Client: The target is intraflagellar transport protein 81 homolog isoform X1, from Aculeata: MSENVKFIVTEINKLLGRNYSIIGFNILNTEDLLQILCSVLMKIQQQDSDTDIKLNSPEENSIYVLTALRILNYQSDVDPILFRQGLVRGEVEIIHPILKWLLMHIDTVQKRTYLSQFLVKVRYQSFFTT

The starting nanobody, numbered sequentially, is: QVQLVESGGSLVQPGGSLRLSCAASGRTFSNFAMGWFRQAPGKEREFVAAITWSRDTTNYADSAKGRFTLSRDNTKNTVYLQMNSLKPDDTAVYYCAAGVPFGGYFDPEYALYWGQGTQVTVSS

The two are predicted to dock like this:
């Protein structure tokens, strides 16, 4: 049984107030897995909008994730086209590394997310001036 | 699911004023942002201004500061761009865009919805 999955389940249960078992987490369907990732990102922002996540299509949820990962400066070795496709499809190989990274760095990620609220103006300018 | 309809684009003289509107219809989101972008002929689309649903978070491009004001009507899901002291360089198609922000950031590359655009022409 993977140490990565044990870590992810433990930290998700703490962060989201859930009680997944390792076996129960491993059998989640791909749509549920993407929705869990969105729920983690919402919790990092101190927001609780699970209703919106459940109403969103996988495409809408994946775009939210991509937006967040750009702000958080997540790095991946996966080809960008395949990465986006894997997000939409809820692929374990794409989502589990993201969850692990977020949860391992949760304090830093929360601080960066909080600070980005005050730097939005600078981000828009940098985005369009390069 | 969400439709954005811009209006208010017109021909105006330099120094004039114009007010653009963007009405959002369809599903309501609890965490949403709307913004204005513009594209002049032969140029890339550029950010003008954005507002989040909190109304305390409004951001402007340097080219817009002091001249343009973005506001929101909470009762109509509508944002307004008041444009004053217009210059020929402001001539462009103005697009409304909407998306879900993260950390107060609205990324136009990942905008979920775009309007059709409204033409603004500033000419003598």
């Amino acid at each position: 049984m993977s140490e990565n999955v044990k870590f992810i389940v433990t930290e998700i249960n703490k962060l989201l107030g859930r009680n997944y078992s390792i076996i129960g987490f491993n059998i989640l369907n791909t749509e549920d897995l993407l929705q869990i990732l969105c729920s983690v990102l919402m919790k990092i922002q101190q927001q609780d909008s699970d209703t919106d996540i459940k109403l969103n299509s996988p495409e809408e949820n994946s775009i939210y994730v991509l937006t967040a990962l750009r702000i958080l400066n997540y790095q991946s070795d996966v080809d960008p086209i395949l990465f986006r496709q894997g997000l939409v499809r809820g692929e374990v190989e794409i989502i589990h590394p993201i969850l692990k990274w977020l949860l391992m760095h949760i304090d830093t990620v929360q601080k960066r997310t909080y600070l980005s609220q005050f730097l939005v103006k600078v981000r828009y300018q940098s985005f369009f001036t390069t | 699911q969400v439709q954005l309809v811009e209006s208010g684009g017109s021909l105006v003289q330099p120094g004039g004023s114009l007010r653009l509107s963007c009405a959002a219809s369809g599903r309501t989101f609890s965490n949403f942002a709307m913004g204005w972008f513009r594209q002049a002929p032969g140029k890339e689309r550029e950010f003008v201004a954005a507002i989040t649903w909190s109304r305390d978070t409004t951001n402007y491009a340097d080219s817009a500061k002091g001249r343009f004001t973005l506001s929101r009507d909470n009762t109509k899901n509508t944002v307004y761009l008041q444009m004053n002291s217009l210059k020929p360089d402001d001539t462009a198609v103005y697009y409304c865009a909407a998306g879900v922000p993260f950390g107060g950031y609205f990324d136009p590359e990942y905008a979920l919805y775009w309007g059709q655009g409204t033409q603004v022409t500033v000419s003598s």

Consultant: All structures and outcomes here come from a prediction model and may not reflect real binding.

Client: Does Phe29Val+Phe102Tyr+Leu112Arg give the target a stronger partner than the starting design?

Consultant: No, a far weaker one is predicted, with no reliable pose. In the starting design, Phe102 of the CDR3 loop nestles among target Leu41, Tyr64, Ala68, Ile71 and Leu72. That greasy pocket may resist a hydroxyl, though either accompanying mutation could be responsible.

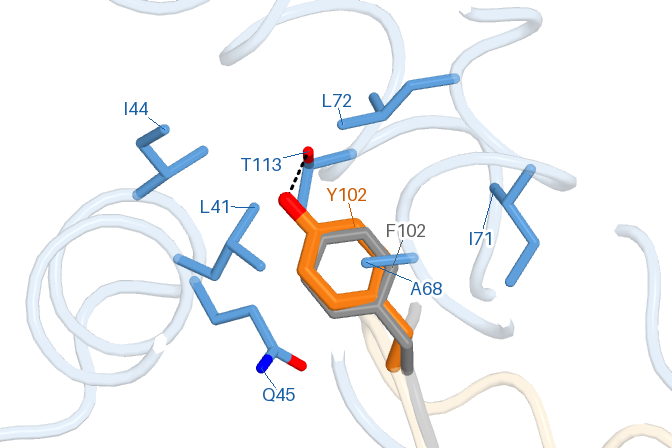
Phe102Tyr near target Leu41, Ile71 and Leu72, with the old side chain gray, the new orange and target residues blue. Each close-up shows one of several predicted models, with close polar atoms joined by dashes; the text follows the consensus of the predictions, so the two can differ.

Client: Is it correct that Trp53Leu+Asp107Val+Tyr110Phe outperforms the starting design?

Consultant: Yes, as predicted, and it becomes the current lead. Val107 trades a salt bridge with target Arg70 for packing against Thr67, Arg70, Ile71 and Arg123. Phe110 loses its predecessor's hydrogen bond to Arg70 but keeps the packing, suggesting this patch favors nonpolar contact. Neither residue at 53 touches the target steadily.

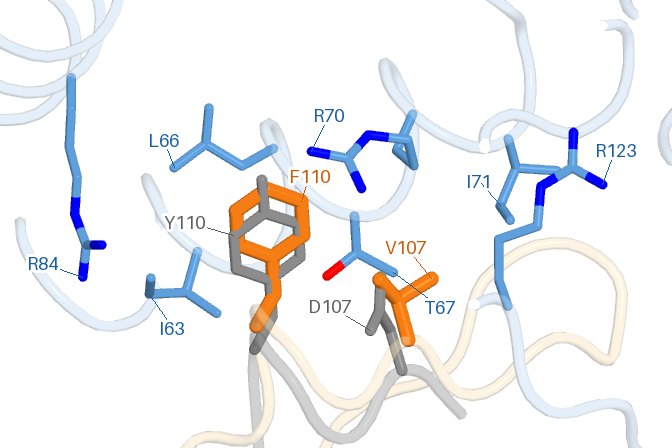
Asp107Val and Tyr110Phe beside target Thr67, Arg70 and Ile71.

Client: Which way does affinity move with Gly104Gln+Tyr105Ser+Pro108Ala?

Consultant: Downward, in the model. Ser105 keeps target Ile71 but loses Ser116, Lys121 and Arg123, while Ala108 lets go of Val122 through Tyr124. Gln104 meets target Gln117 but forfeits a backbone hydrogen bond to Lys121. The smaller side chains probably leave too little packing.

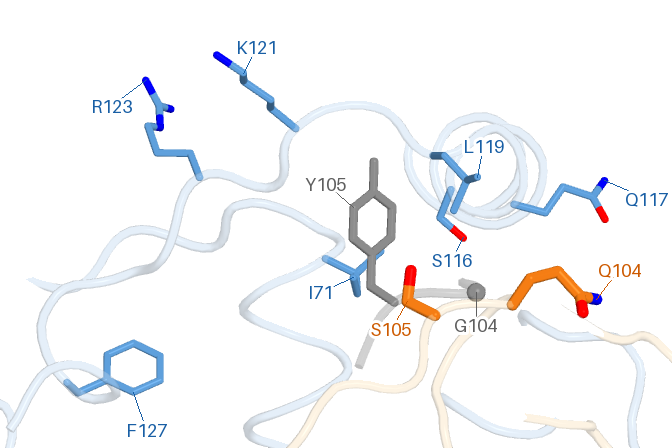
Gly104Gln and Tyr105Ser near target Ile71, Gln117 and Lys121.

Client: Evaluate Phe102Arg+Tyr105Ile: better, worse or equivalent?

Consultant: A far worse predicted binder, without a dependable pose. Both lost rings lay against target Ile71, and burying a charge in Phe102's pocket is probably costly.

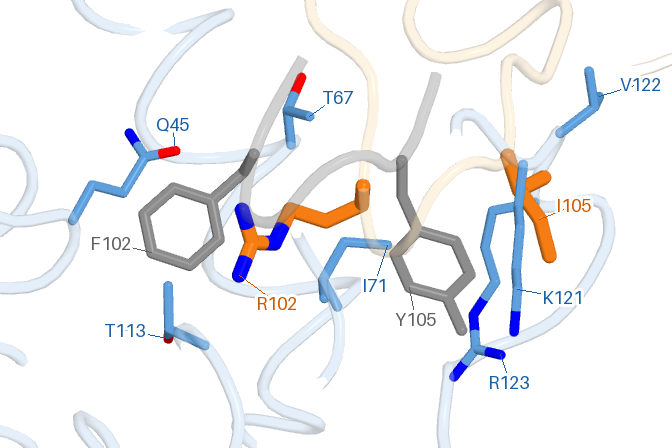
Phe102Arg and Tyr105Ile, overlaid on the earlier pose, near target Gln45, Ile71 and Lys121.

Client: How is binding affected by Pro101Leu+Phe102Gln?

Consultant: Very negatively, the model says, and it cannot place the binder confidently. Pro101 only grazes the target, so I suspect the polar glutamine replacing Phe102, though losing proline could also reshape the loop.

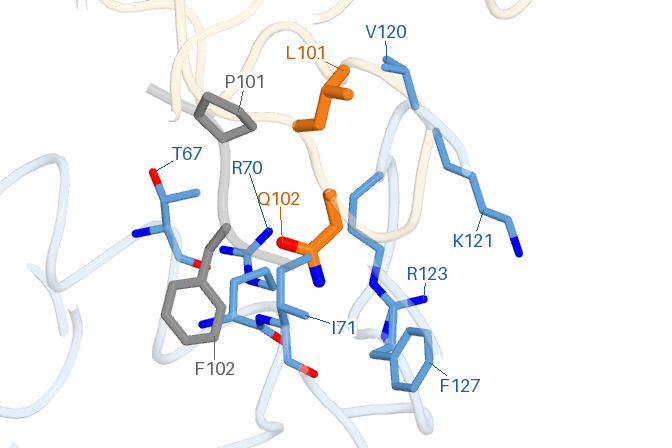
Pro101Leu and Phe102Gln, overlaid on the earlier pose, near target Thr67, Arg70 and Ile71.

Client: Is the Gly104Glu+Phe110Pro+Leu112Gly version a better binder than the current lead?

Consultant: No, it is predicted to be much poorer, with no settled pose. It removes Phe110's ring from target Leu66, Thr67 and Arg70, and Leu112's side chain from Glu60 and Ile63. Moving glycine and proline around may also distort CDR3.

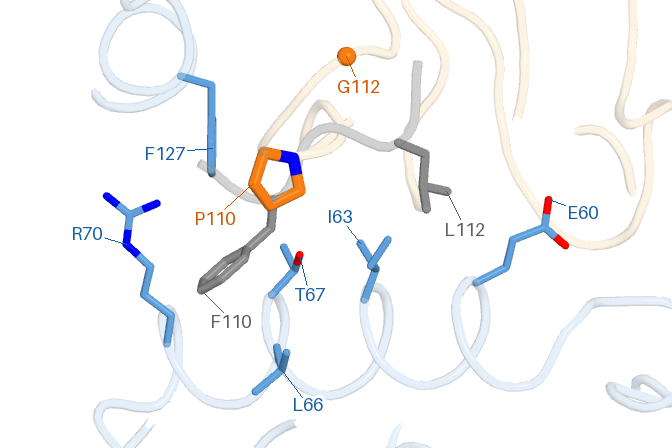
Phe110Pro and Leu112Gly near target Glu60, Ile63 and Arg70.

Client: Does Arg27Tyr+Arg55Tyr make a stronger partner?

Consultant: No, a weaker one in the prediction, and the pose shifts. In CDR1, Arg27 forms a salt bridge with target Glu60 and a hydrogen bond with Asn56; uncharged tyrosine holds neither. In CDR2, Tyr55 rests against target Gln117 where arginine made a hydrogen bond.

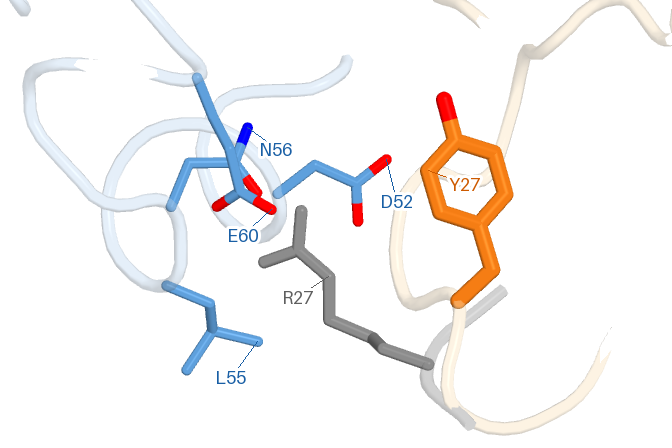
Arg27Tyr near target Leu55, Asn56 and Glu60.

Client: Does Tyr105Trp+Phe106Tyr+Phe110Leu outperform the current lead?

Consultant: No, it is expected to underperform badly, and no trustworthy pose emerges. Tyr105 fits against target Ile71 and Ser116, while Phe106 pairs its backbone with Lys121 and Arg123. Larger side chains might disturb that fit, or Leu110 may cover Leu66 and Arg70 less well.

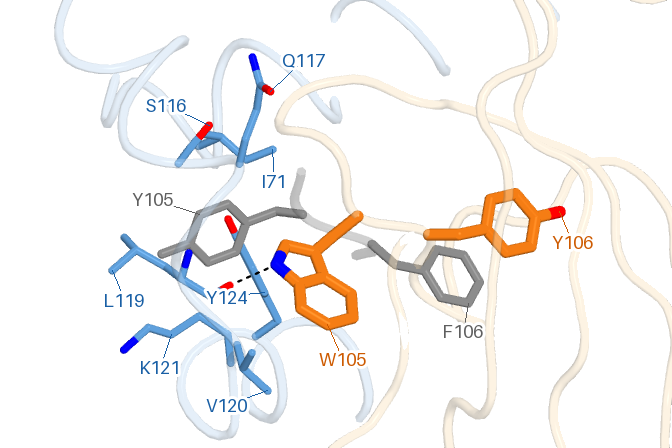
Tyr105Trp and Phe106Tyr near target Ile71, Ser116 and Tyr124.

Client: Where does affinity go with Phe29Trp+Pro101Leu+Phe102Gly?

Consultant: Sharply downward in the model, with no credible pose. Glycine leaves nothing to fill Phe102's pocket, the likeliest cause, although Trp29 also replaces a ring resting on target Asn56.

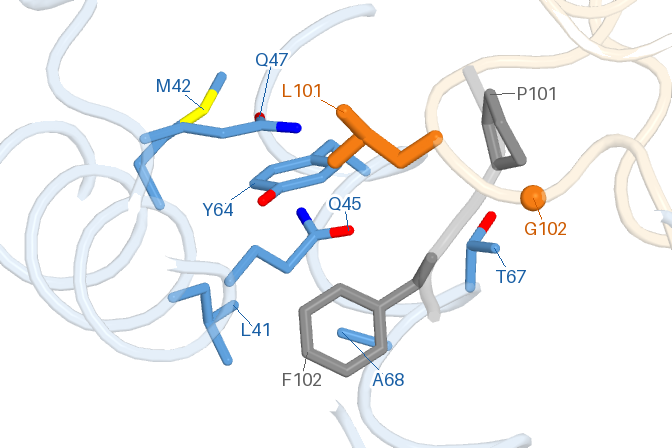
Pro101Leu and Phe102Gly, overlaid on the earlier pose, near target Leu41, Tyr64 and Ala68.

Client: Is Asn31His+Pro101Ile better, worse or equivalent?

Consultant: A better predicted binder, and now the current lead. Asn31 hardly reaches the target, whereas histidine's ring settles against Met42 and Tyr64, which plausibly helps. Ile101 stays as peripheral as proline. The gain comes despite binder Glu109 losing its salt bridge to target Arg70.

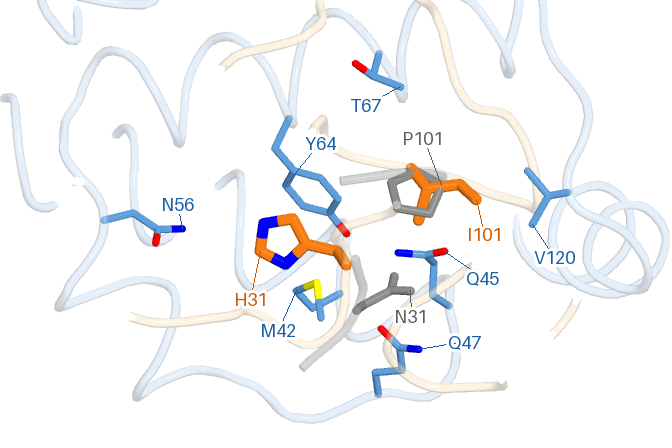
Asn31His and Pro101Ile near target Met42, Gln45 and Tyr64.

Client: What does His31Asn+Val107Asp+Phe110Tyr do to binding?

Consultant: It is predicted to hurt greatly. These reversions restore salt bridges from Asp107 and Glu109 to target Arg70, plus Tyr110's hydrogen bond, but Asn31 only brushes Met42 and Tyr64. Extra polar bonds apparently do not guarantee a better interface.

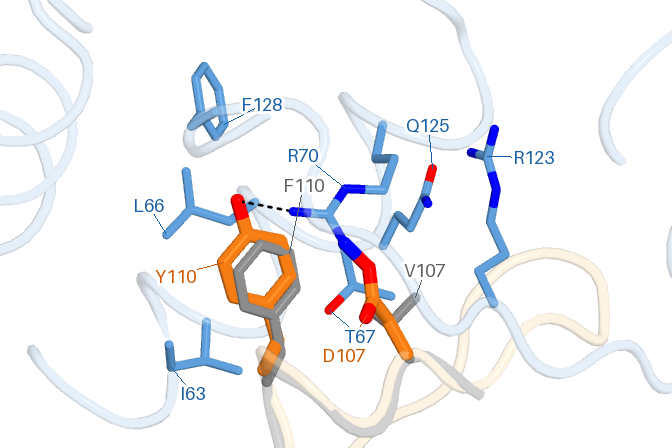
Val107Asp and Phe110Tyr near target Leu66, Thr67 and Arg70.

Client: Is the Thr58Val+Asn59Trp+Gly104Leu version the better binder?

Consultant: No, it is modelled as poorer, in a shifted pose. Trp59 loses asparagine's hydrogen bond to the backbone of target Val120, Val58 makes no lasting contact, and Leu104 loses the backbone bond to Lys121. The binder seems to slip off this target loop.

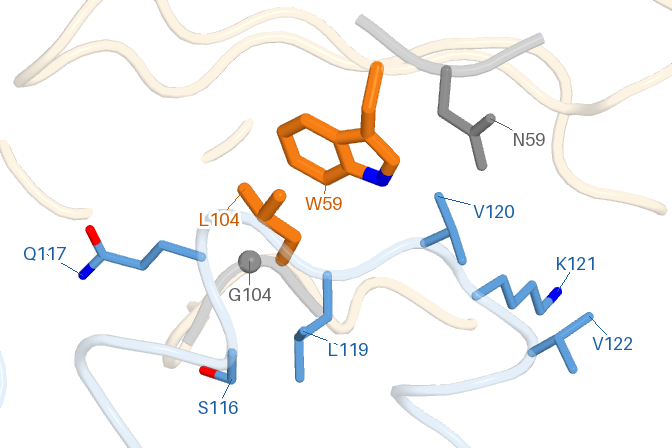
Asn59Trp and Gly104Leu near target Gln117, Val120 and Lys121.

Client: Would Arg27Asn+Phe29Arg+Gly104Lys give the target a stronger partner?

Consultant: No, a far weaker one is expected, with the pose unresolved. It removes Arg27's charge from target Glu60 and Phe29's ring from Asp52 and Asn56. It also replaces Gly104, whose flexibility may let CDR3 meet the target backbone.

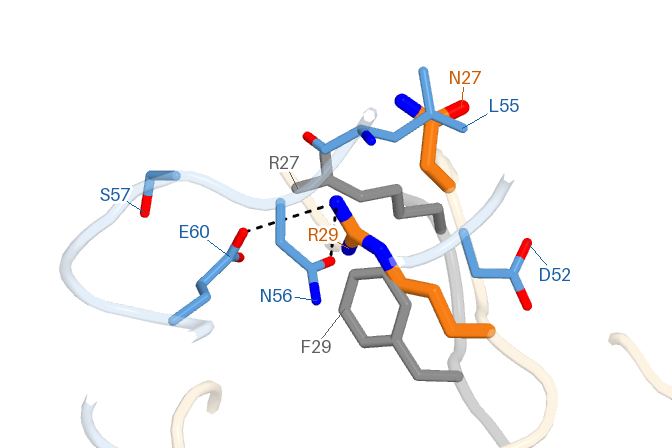
Arg27Asn and Phe29Arg near target Asp52, Asn56 and Glu60.

Client: Is it correct that Thr52Ser+Val100Ser+Leu112Ala outperforms the current lead?

Consultant: Yes, by a large predicted margin, so it takes over. Ser52 leaves target Val120, Ser100 keeps valine's contacts with Ile63, Tyr64 and Thr67, and Ala112 only skims Ile63. The pose shifts, and binder His31 now lies against target Leu55 and Asn56, hydrogen bonding to the latter. Smaller side chains may permit this reseating, but none can be credited alone.

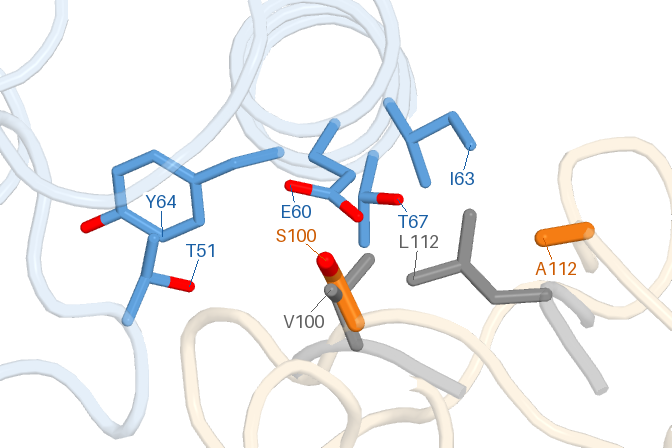
Val100Ser and Leu112Ala near target Glu60, Ile63 and Tyr64.

Client: Which direction does affinity take with His31Asn+Leu53Trp+Val107Asp?

Consultant: Steeply downward, as modelled, with another shift in pose. Asn31 abandons target Leu55, Asn56 and Glu60 for Tyr64, and Trp53 loses leucine's contact with Asp50. Asp107 regains the Arg70 salt bridge but gives up Thr67, Ile71 and Phe127, again suggesting that packing matters more here.

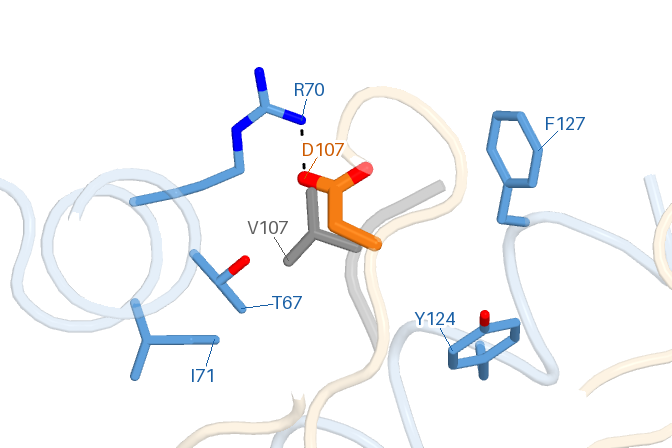
Val107Asp near target Arg70, Ile71 and Phe127.

Client: Evaluate His31Ala+Tyr105Trp+Phe110Ser.

Consultant: A far worse predicted binder. Ala31 loses the hydrogen bond to target Asn56, and Ser110 no longer covers Leu66 and Arg70. Trp105 rests only on Val120 and, lacking tyrosine's hydroxyl, loses the bonds to the backbones of Ser116 and Leu119.

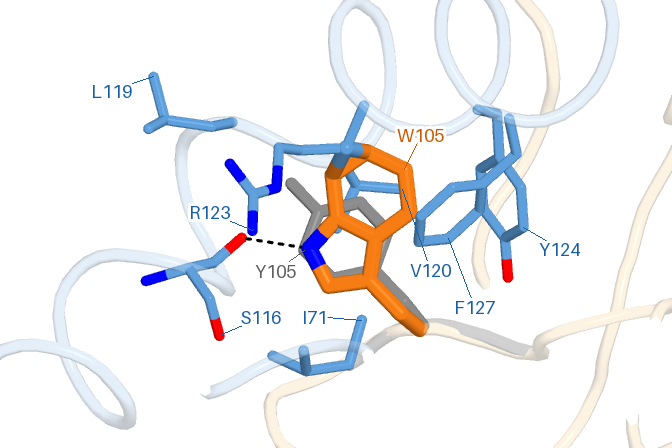
Tyr105Trp near target Ser116, Leu119 and Val120.

Client: Which design is best overall?

Consultant: The candidate carrying Asn31His+Thr52Ser+Trp53Leu+Val100Ser+Pro101Ile+Asp107Val+Tyr110Phe+Leu112Ala, predicted to bind far better than the start: QVQLVESGGSLVQPGGSLRLSCAASGRTFSHFAMGWFRQAPGKEREFVAAISLSRDTTNYADSAKGRFTLSRDNTKNTVYLQMNSLKPDDTAVYYCAAGSIFGGYFVPEFAAYWGQGTQVTVSS

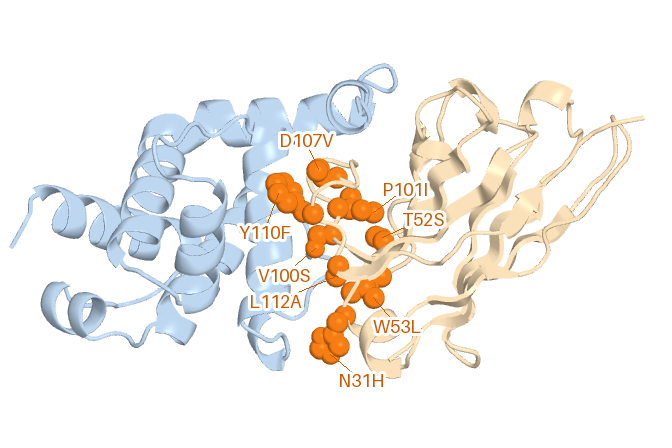
The final complex, target pale blue and binder pale orange, with side chains differing from the start as orange spheres.

Client: What does this target want from a binder?

Consultant: The predictions favor a largely hydrophobic CDR3: Phe102 in the pocket of target Leu41, Ala68, Ile71 and Leu72; Tyr105 packing on Ile71 and bonding to the target backbone; and Phe106 and Pro108 against Tyr124. Around target Arg70, they prefer nonpolar Val107 and Phe110, with Glu109 supplying a salt bridge. In CDR1, they favor His31 against target Asn56 and positively charged Arg27 opposite Glu60. Small residues at binder positions 52, 100 and 112 work well together.

They disfavor replacing Phe102, Gly104 or Tyr105, returning to Asp107 in the improved designs, and giving up Phe110. Since every candidate combines mutations, each single-position preference remains an inference.